# Shaping an antibody interface against a BolA/IbaG protein

The target is a BolA/IbaG family iron-sulfur metabolism protein from Betaproteobacteria, or possibly one domain of it.

Target sequence: MTSNDIKQSIIEKLECEFVEILGEDGAHFEGTIVSSLFEGLNRVKQHQLVFNALGDKMKSDIHALSMKTYTPNEWDQLKT

The binder is an antibody Fv, with a heavy chain (HC) and a light chain (LC).

Starting design: VH: EVKLHQSGAELVNPGASVKISCKAPGYDLTLHFIEWVKQRPGHGLEWIGEILPEGGRTNYNEKFKDKATFTADTSSNTAYMQLSSLTSDDSAVYYCAKFDRDYWGQGTTVTVSS VL: DIELTQSPSSMYASLGERVTITCKASQDIDNYLNWFQQKPGKSPKTLIYHADKLADGVPSRFSGSGSGQDYSLIISSLEFEDMGIYYCLQYFDYPYTFGGGTKLELK

Predicted structure:
Amino acid sequence: MTSNDIKQSIIEKLECEFVEILGEDGAHFEGTIVSSLFEGLNRVKQHQLVFNALGDKMKSDIHALSMKTYTPNEWDQLKT
Amino acid sequence: EVKLHQSGAELVNPGASVKISCKAPGYDLTLHFIEWVKQRPGHGLEWIGEILPEGGRTNYNEKFKDKATFTADTSSNTAYMQLSSLTSDDSAVYYCAKFDRDYWGQGTTVTVSS
Amino acid sequence: DIELTQSPSSMYASLGERVTITCKASQDIDNYLNWFQQKPGKSPKTLIYHADKLADGVPSRFSGSGSGQDYSLIISSLEFEDMGIYYCLQYFDYPYTFGGGTKLELK
């Protein structure tokens, strides 16, 4: 399971403006996910959408994924 | 005006079950949490829980976990709430909603006869 | 459970008046708060989400502010159609909870 495999699984299910997945050891990953679908959701529900997009891969192949989730507006504010 | 359409009013006997439908013509619900809300006269609003139709993930208010069951059918773009073992305390108006938009159903009145 | 306390529980106001309704949470809810309007016999309508974001189709005279535990709904210039009951909702943590409501009536 690679960082790119995780990224592709997310974007296949969720329309995202930006996705970055980093993982040195192939078992512990850090992600940054930006999507308009997070609008109006708390942090827990934003993460639940990402986990739902990963489906069975999250249960069997990924030992840990730490993620930061943003709306496009939140992401734009971080860049300034 | 109404973005979510609910099934019609129910008059039922104690101990029965009802199943309320919630659908959005022209709006795909699949990746959106659908909220269920109870309102009794003089009691304000109570959150029952929610469902994410894709994958069927549910989150219930503990108060309602033995009363309400959520399901969804993504092929018909419809979410459902079943209420079981009805009592007079279950007589209320029930809404489905998406809280971040003006997407509230028109409400479904459930009346449990005494 | 997180409690939301709305103030006032009811009020009268005149057309054109600036109206402020408050919602105080029992803990920090990190701006995960929405405002709804309900008119007699109608379903609720979303006015504000995430503390300060105006929902689509809602008149610009409505606004939200606040942070932490203290939130406000503001109507800059009251119109006749604004009469009804206003509720806040927190969605910071389960179970989600509503405020007790504020009834707004024309003076």

The site combines a loop, E39 to N42, with a helical surface bearing K45, Q48, L49 and N52; K13 and L14 lie alongside. Binder residues carry HC or LC and are numbered sequentially along each chain, while unprefixed residues belong to the target.

At the start, HC E35 and HC E50 form salt bridges with K45, CDR-H2 lies along the helix, and LC tyrosines meet the loop. Each round modifies the incumbent, the best design so far. All structures and outcomes come from computation, with nothing measured in a laboratory.

## The target loop and its adjoining helix

Round 1 combines LC Y49->N with LC Y91->V, and the design ranks far lower. In the incumbent, framework residue LC Y49 packs against E39 and hydrogen-bonds to it, while LC Y91 in CDR-L3 rests on L41 and makes a backbone hydrogen bond to N42. The variant cannot be placed reliably on the target. Removing both rings may leave the loop unsupported, but their contributions cannot be separated.

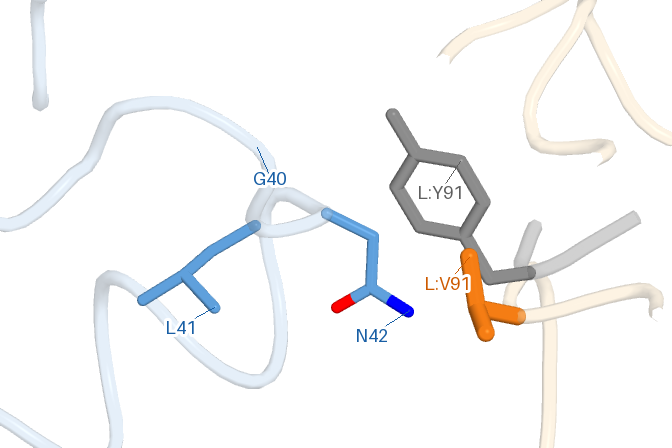
LC Y91->V beside target G40, L41 and N42, with the old side chain gray, the new one orange and target residues blue. Each close-up shows one of several predicted models, with close polar atoms joined by dashes; the text goes by what most predictions agree on, which may be fewer bonds.

Round 2 makes HC L52->V and HC G55->S in CDR-H2, which is predicted to be severely damaging. HC L52 originally packs against L49 and N52, and HC G55 grazes N52. No dependable complex emerges. Valine may be too short to reach the helix, or serine may disfavor a backbone shape that glycine allows.

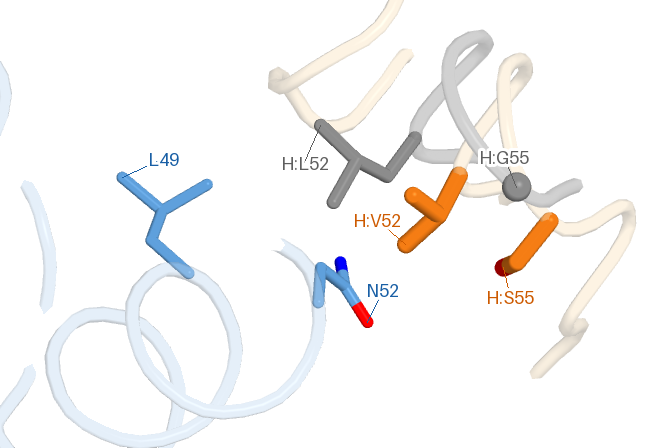
HC L52->V and HC G55->S near target L49 and N52.

In round 3, LC Y91->T with LC F92->H is predicted to be tolerated; the ranking is about the same and the incumbent stays. The threonine gives up packing on L41 but keeps the backbone hydrogen bond to N42, which needs no ring. The histidine brushes N42, as the phenylalanine did. LC Y96 loses its contacts with N42 and K45. The ring of LC Y91 thus appears dispensable, at least in this pairing.

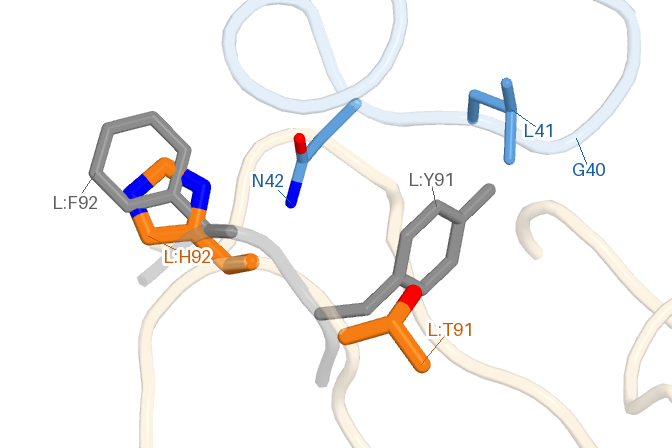
LC Y91->T and LC F92->H beside target G40, L41 and N42.

Round 4 introduces HC D100->P alone, and predicted binding is much weaker. The aspartate in CDR-H3 lies against G40, whereas the proline variant has no trustworthy placement. Proline restricts the backbone and removes a negative charge, and either effect could be responsible.

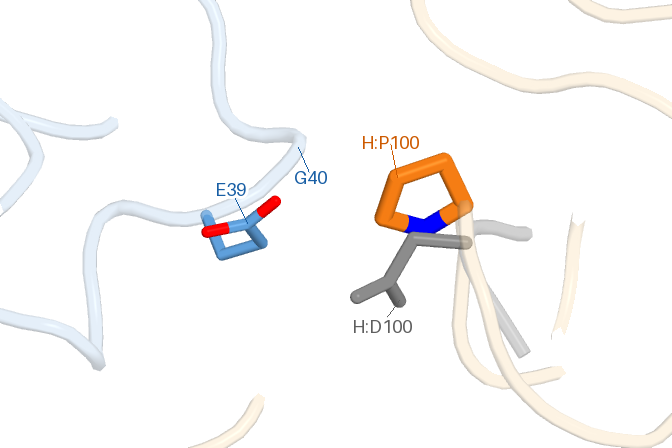
HC D100->P near target E39 and G40.

## Aromatic residues of CDR-H1 and the light chain

Round 5 pairs HC F33->Y with LC Y91->Q and ranks far below the incumbent. HC F33, in CDR-H1, sits against L41, K45 and L49, a patch to which lysine can contribute its hydrocarbon stem. The variant's position on the target is uncertain. An added hydroxyl may fit this patch poorly, although the glutamine, replacing the ring against L41, could also be at fault.

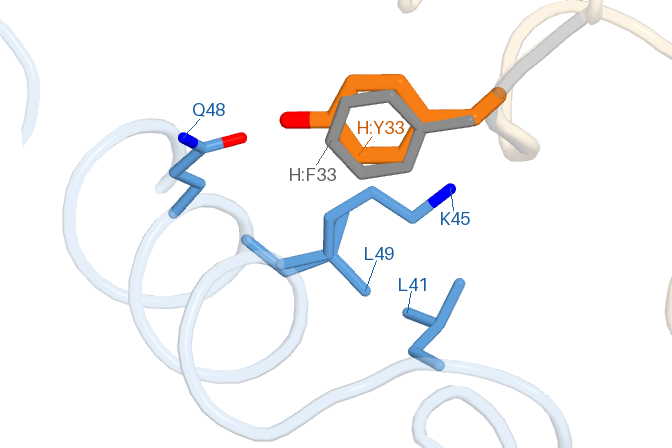
HC F33->Y, laid onto the earlier design's pose, with target L41, K45, Q48 and L49.

Round 6 tests LC Y32->W, which is predicted to impair binding. The tyrosine in CDR-L1 packs against N42, but with tryptophan no binding arrangement is convincing. The larger ring system may be hard to accommodate beside the loop.

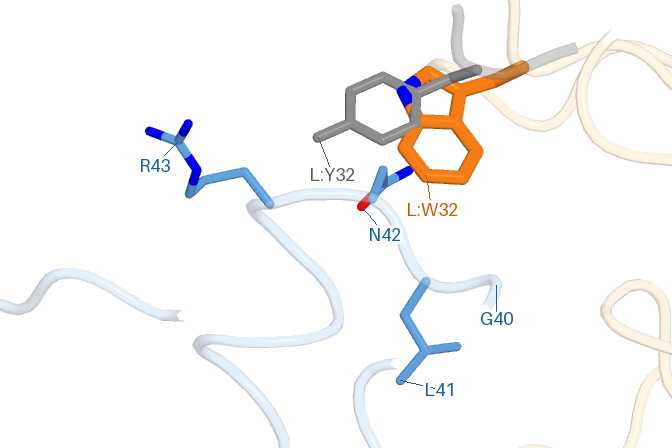
LC Y32->W beside target G40, L41, N42 and R43.

With HC F33->H and LC F92->W in round 7, predicted binding weakens sharply. Histidine puts a smaller, polar ring where phenylalanine covered L41, K45 and L49, and tryptophan enlarges a residue that only skimmed N42. The complex is too uncertain to supply new contacts, so a poorer match to the nonpolar patch is only one possible cause.

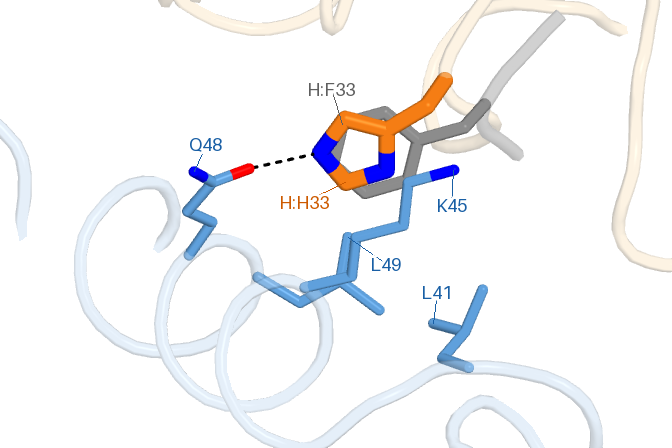
HC F33->H with target L41, K45, Q48 and L49.

Round 8, HC F33->G with LC Y94->I, is greatly inferior by the score. Glycine removes the side chain from that same patch, while LC Y94 in CDR-L3 had only glancing contact with K45 and Q48. Again the binder finds no reliable position. Suspicion falls on HC F33, although every substitution there so far has had a companion.

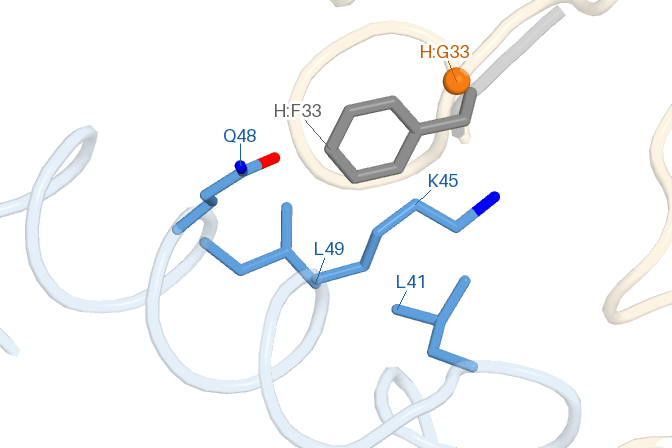
HC F33->G, laid onto the earlier design's pose, with target L41, K45, Q48 and L49.

## The helix face and the light-chain tyrosines

Round 9 makes HC R57->F in CDR-H2, which is predicted to be advantageous and becomes the incumbent. Arginine both packed on Q48 and hydrogen-bonded to it; phenylalanine keeps only the packing. The hydrogen bond from HC N59 to Q48 also disappears, as does the packing of LC Y91 on L41. The contacts alone do not explain the gain. A ring may cover glutamine well without the cost of taking a charged group out of water.

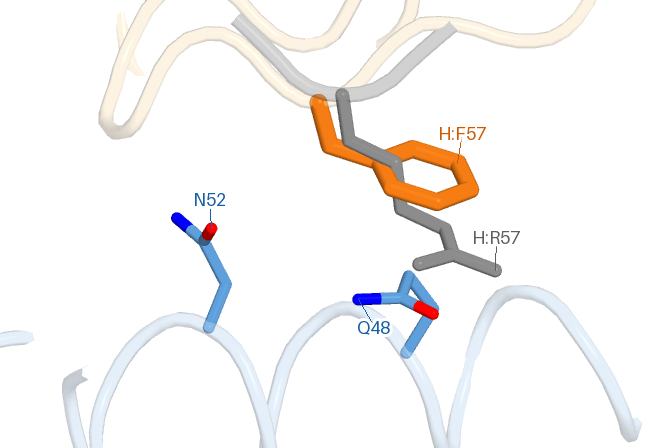
HC R57->F near target Q48 and N52.

In round 10, LC Y32->E with LC Y49->D ranks lower. The glutamate still packs on N42, but the aspartate only grazes G40, where tyrosine had packed on E39 and G40 and hydrogen-bonded to E39. A new hydrogen bond from LC Y96 to K45 does not compensate. Lost packing and added negative charge near E39 are both plausible causes.

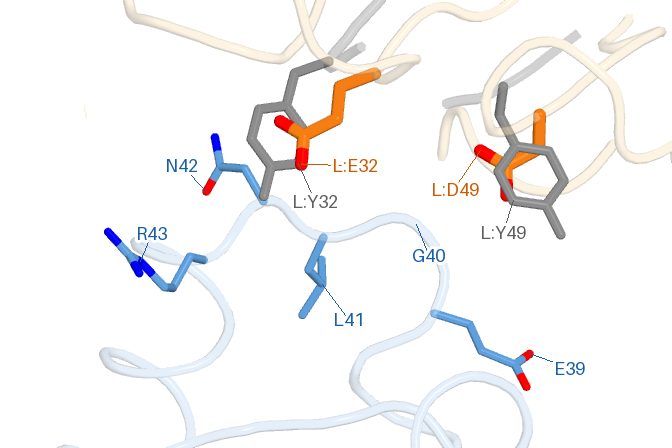
LC Y32->E and LC Y49->D beside target E39, G40, L41, N42 and R43.

Round 11 brings HC L52->T together with LC Y96->R and is predicted to impair binding severely. The leucine had packed on L49 and N52, while the CDR-L3 tyrosine hydrogen-bonded to N42 and lay against K45. No credible complex is obtained. Threonine may share valine's short reach, and arginine may be repelled by K45.

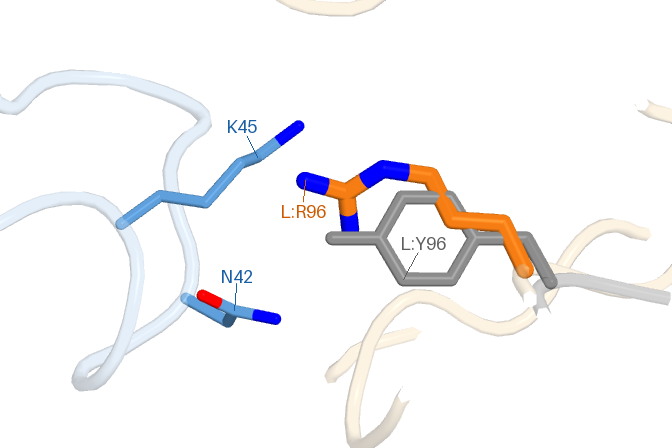
LC Y96->R, laid onto the earlier design's pose, with target N42 and K45.

Round 12 tries HC L52->R with LC Y94->A, and predicted binding is weaker. Arginine retains packing on L49 but not N52, and alanine loses a faint contact with K45. Packing of HC L31 on L14 and of HC E50 on K45 is lost too, along with the backbone hydrogen bond from HC E54 to N52. These losses suggest that leucine helps seat the heavy chain, though the substitution is not isolated.

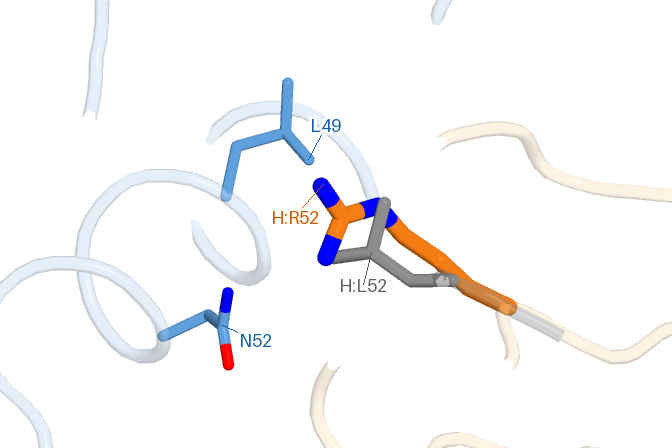
HC L52->R near target L49 and N52.

## The rim and center of the heavy-chain surface

Round 13 combines HC E54->I with HC F99->N; the pair is predicted to improve binding and is carried forward. In CDR-H2, isoleucine exchanges a salt bridge with K13 for packing on K13, N52 and A53, preserving the backbone hydrogen bond to N52. In CDR-H3, asparagine lightly touches G40, L41 and K45, where phenylalanine had no persistent contact, and HC R101 now packs on E39. Nonpolar coverage may be worth more than the salt bridge, but a resettled CDR-H3 could equally account for the gain.

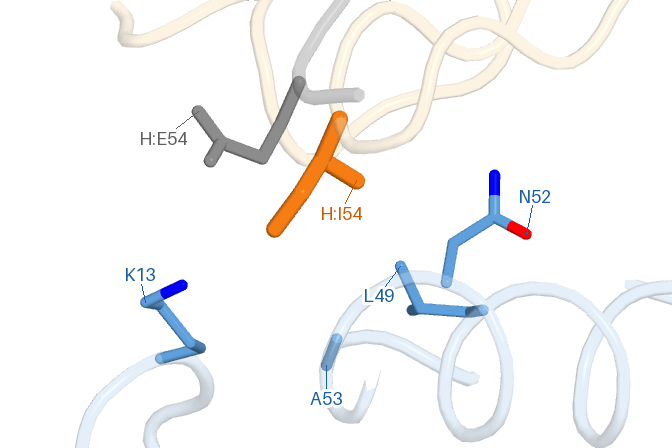
HC E54->I with target K13, L49, N52 and A53.

In round 14, HC H32->Y with LC Y94->S ranks higher and replaces the incumbent. The larger CDR-H1 ring packs on L37, which histidine only skimmed, while serine gives up a marginal contact with K45. HC D100 gains a salt bridge with K45 and HC R101 packs on G40, although LC Y96 loses its hydrogen bond to N42. A closer heavy-chain fit is a reasonable explanation, but neither substitution can take sole credit.

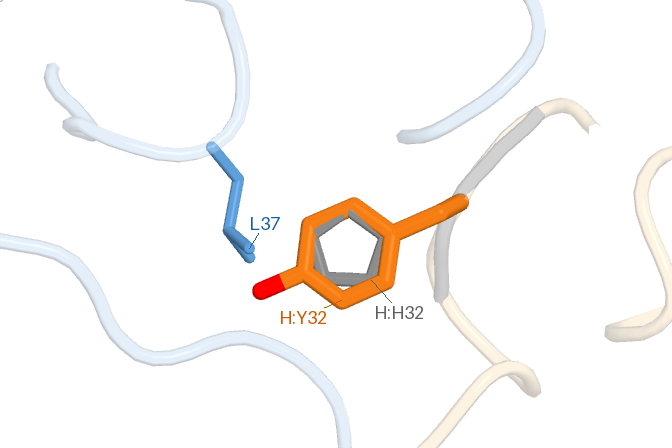
HC H32->Y beside target L37.

Round 15 makes HC F33->A alone, which is predicted to be highly damaging. In this incumbent the ring packs on L41, K45 and Q48; alanine just reaches L41 and K45. HC L52 also loses its packing on N52, and HC I54 on K13 and A53, while LC Y96 regains its hydrogen bond to N42. The phenylalanine therefore seems both to fill the patch and to hold CDR-H2 against the target, consistent with the other variants at this position.

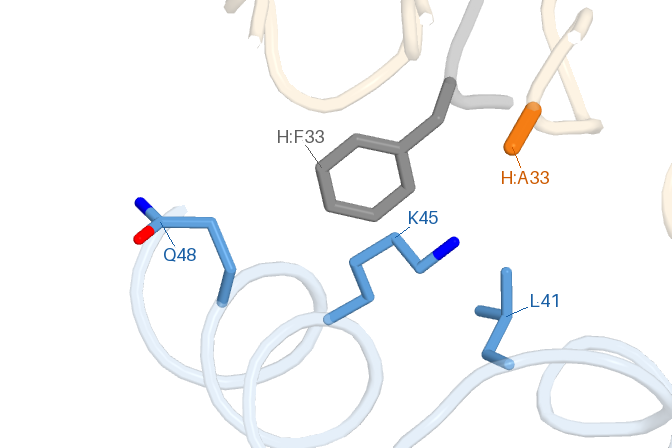
HC F33->A with target L41, K45 and Q48.

## The assembled interface

The best design overall comes from round 14 and carries HC H32->Y, HC E54->I, HC R57->F, HC F99->N and LC Y94->S. It ranks far above the start, and its predicted interface is moderately confident.

Final design: VH: EVKLHQSGAELVNPGASVKISCKAPGYDLTLYFIEWVKQRPGHGLEWIGEILPIGGFTNYNEKFKDKATFTADTSSNTAYMQLSSLTSDDSAVYYCAKNDRDYWGQGTTVTVSS VL: DIELTQSPSSMYASLGERVTITCKASQDIDNYLNWFQQKPGKSPKTLIYHADKLADGVPSRFSGSGSGQDYSLIISSLEFEDMGIYYCLQYFDSPYTFGGGTKLELK

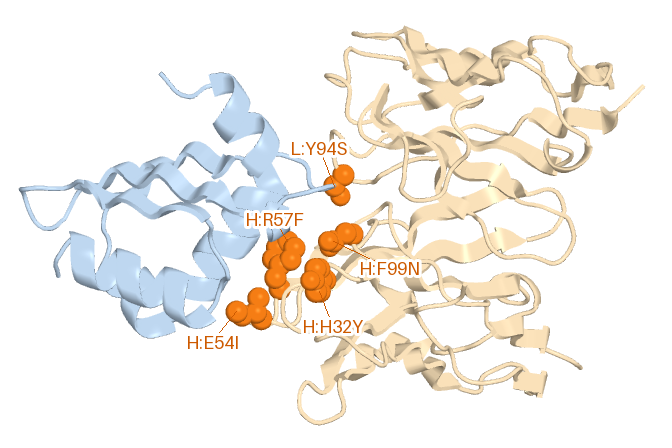
The whole final complex, with the target pale blue, the binder pale orange and side chains that differ from the start as orange spheres.

The predictions favor a nonpolar center, with phenylalanine at HC 33 against L41, K45 and Q48, and leucine at HC 52 against the helix. Around it they favor phenylalanine at HC 57 on Q48 and, on evidence from paired substitutions, isoleucine at HC 54 and tyrosine at HC 32, with asparagine at HC 99. K45 is met by the acidic HC E35, HC E50 and HC D100, although the first two are never varied. The target loop is best served by tyrosines at LC 32, 49 and 96, while LC 91, 92 and 94 allow some latitude.

The clearest things to avoid are removal of the ring at HC 33, proline at HC 100 and tryptophan at LC 32. Paired substitutions also caution against polar rings at HC 33, shorter or charged residues at HC 52, negative charge beside E39 and positive charge beside K45.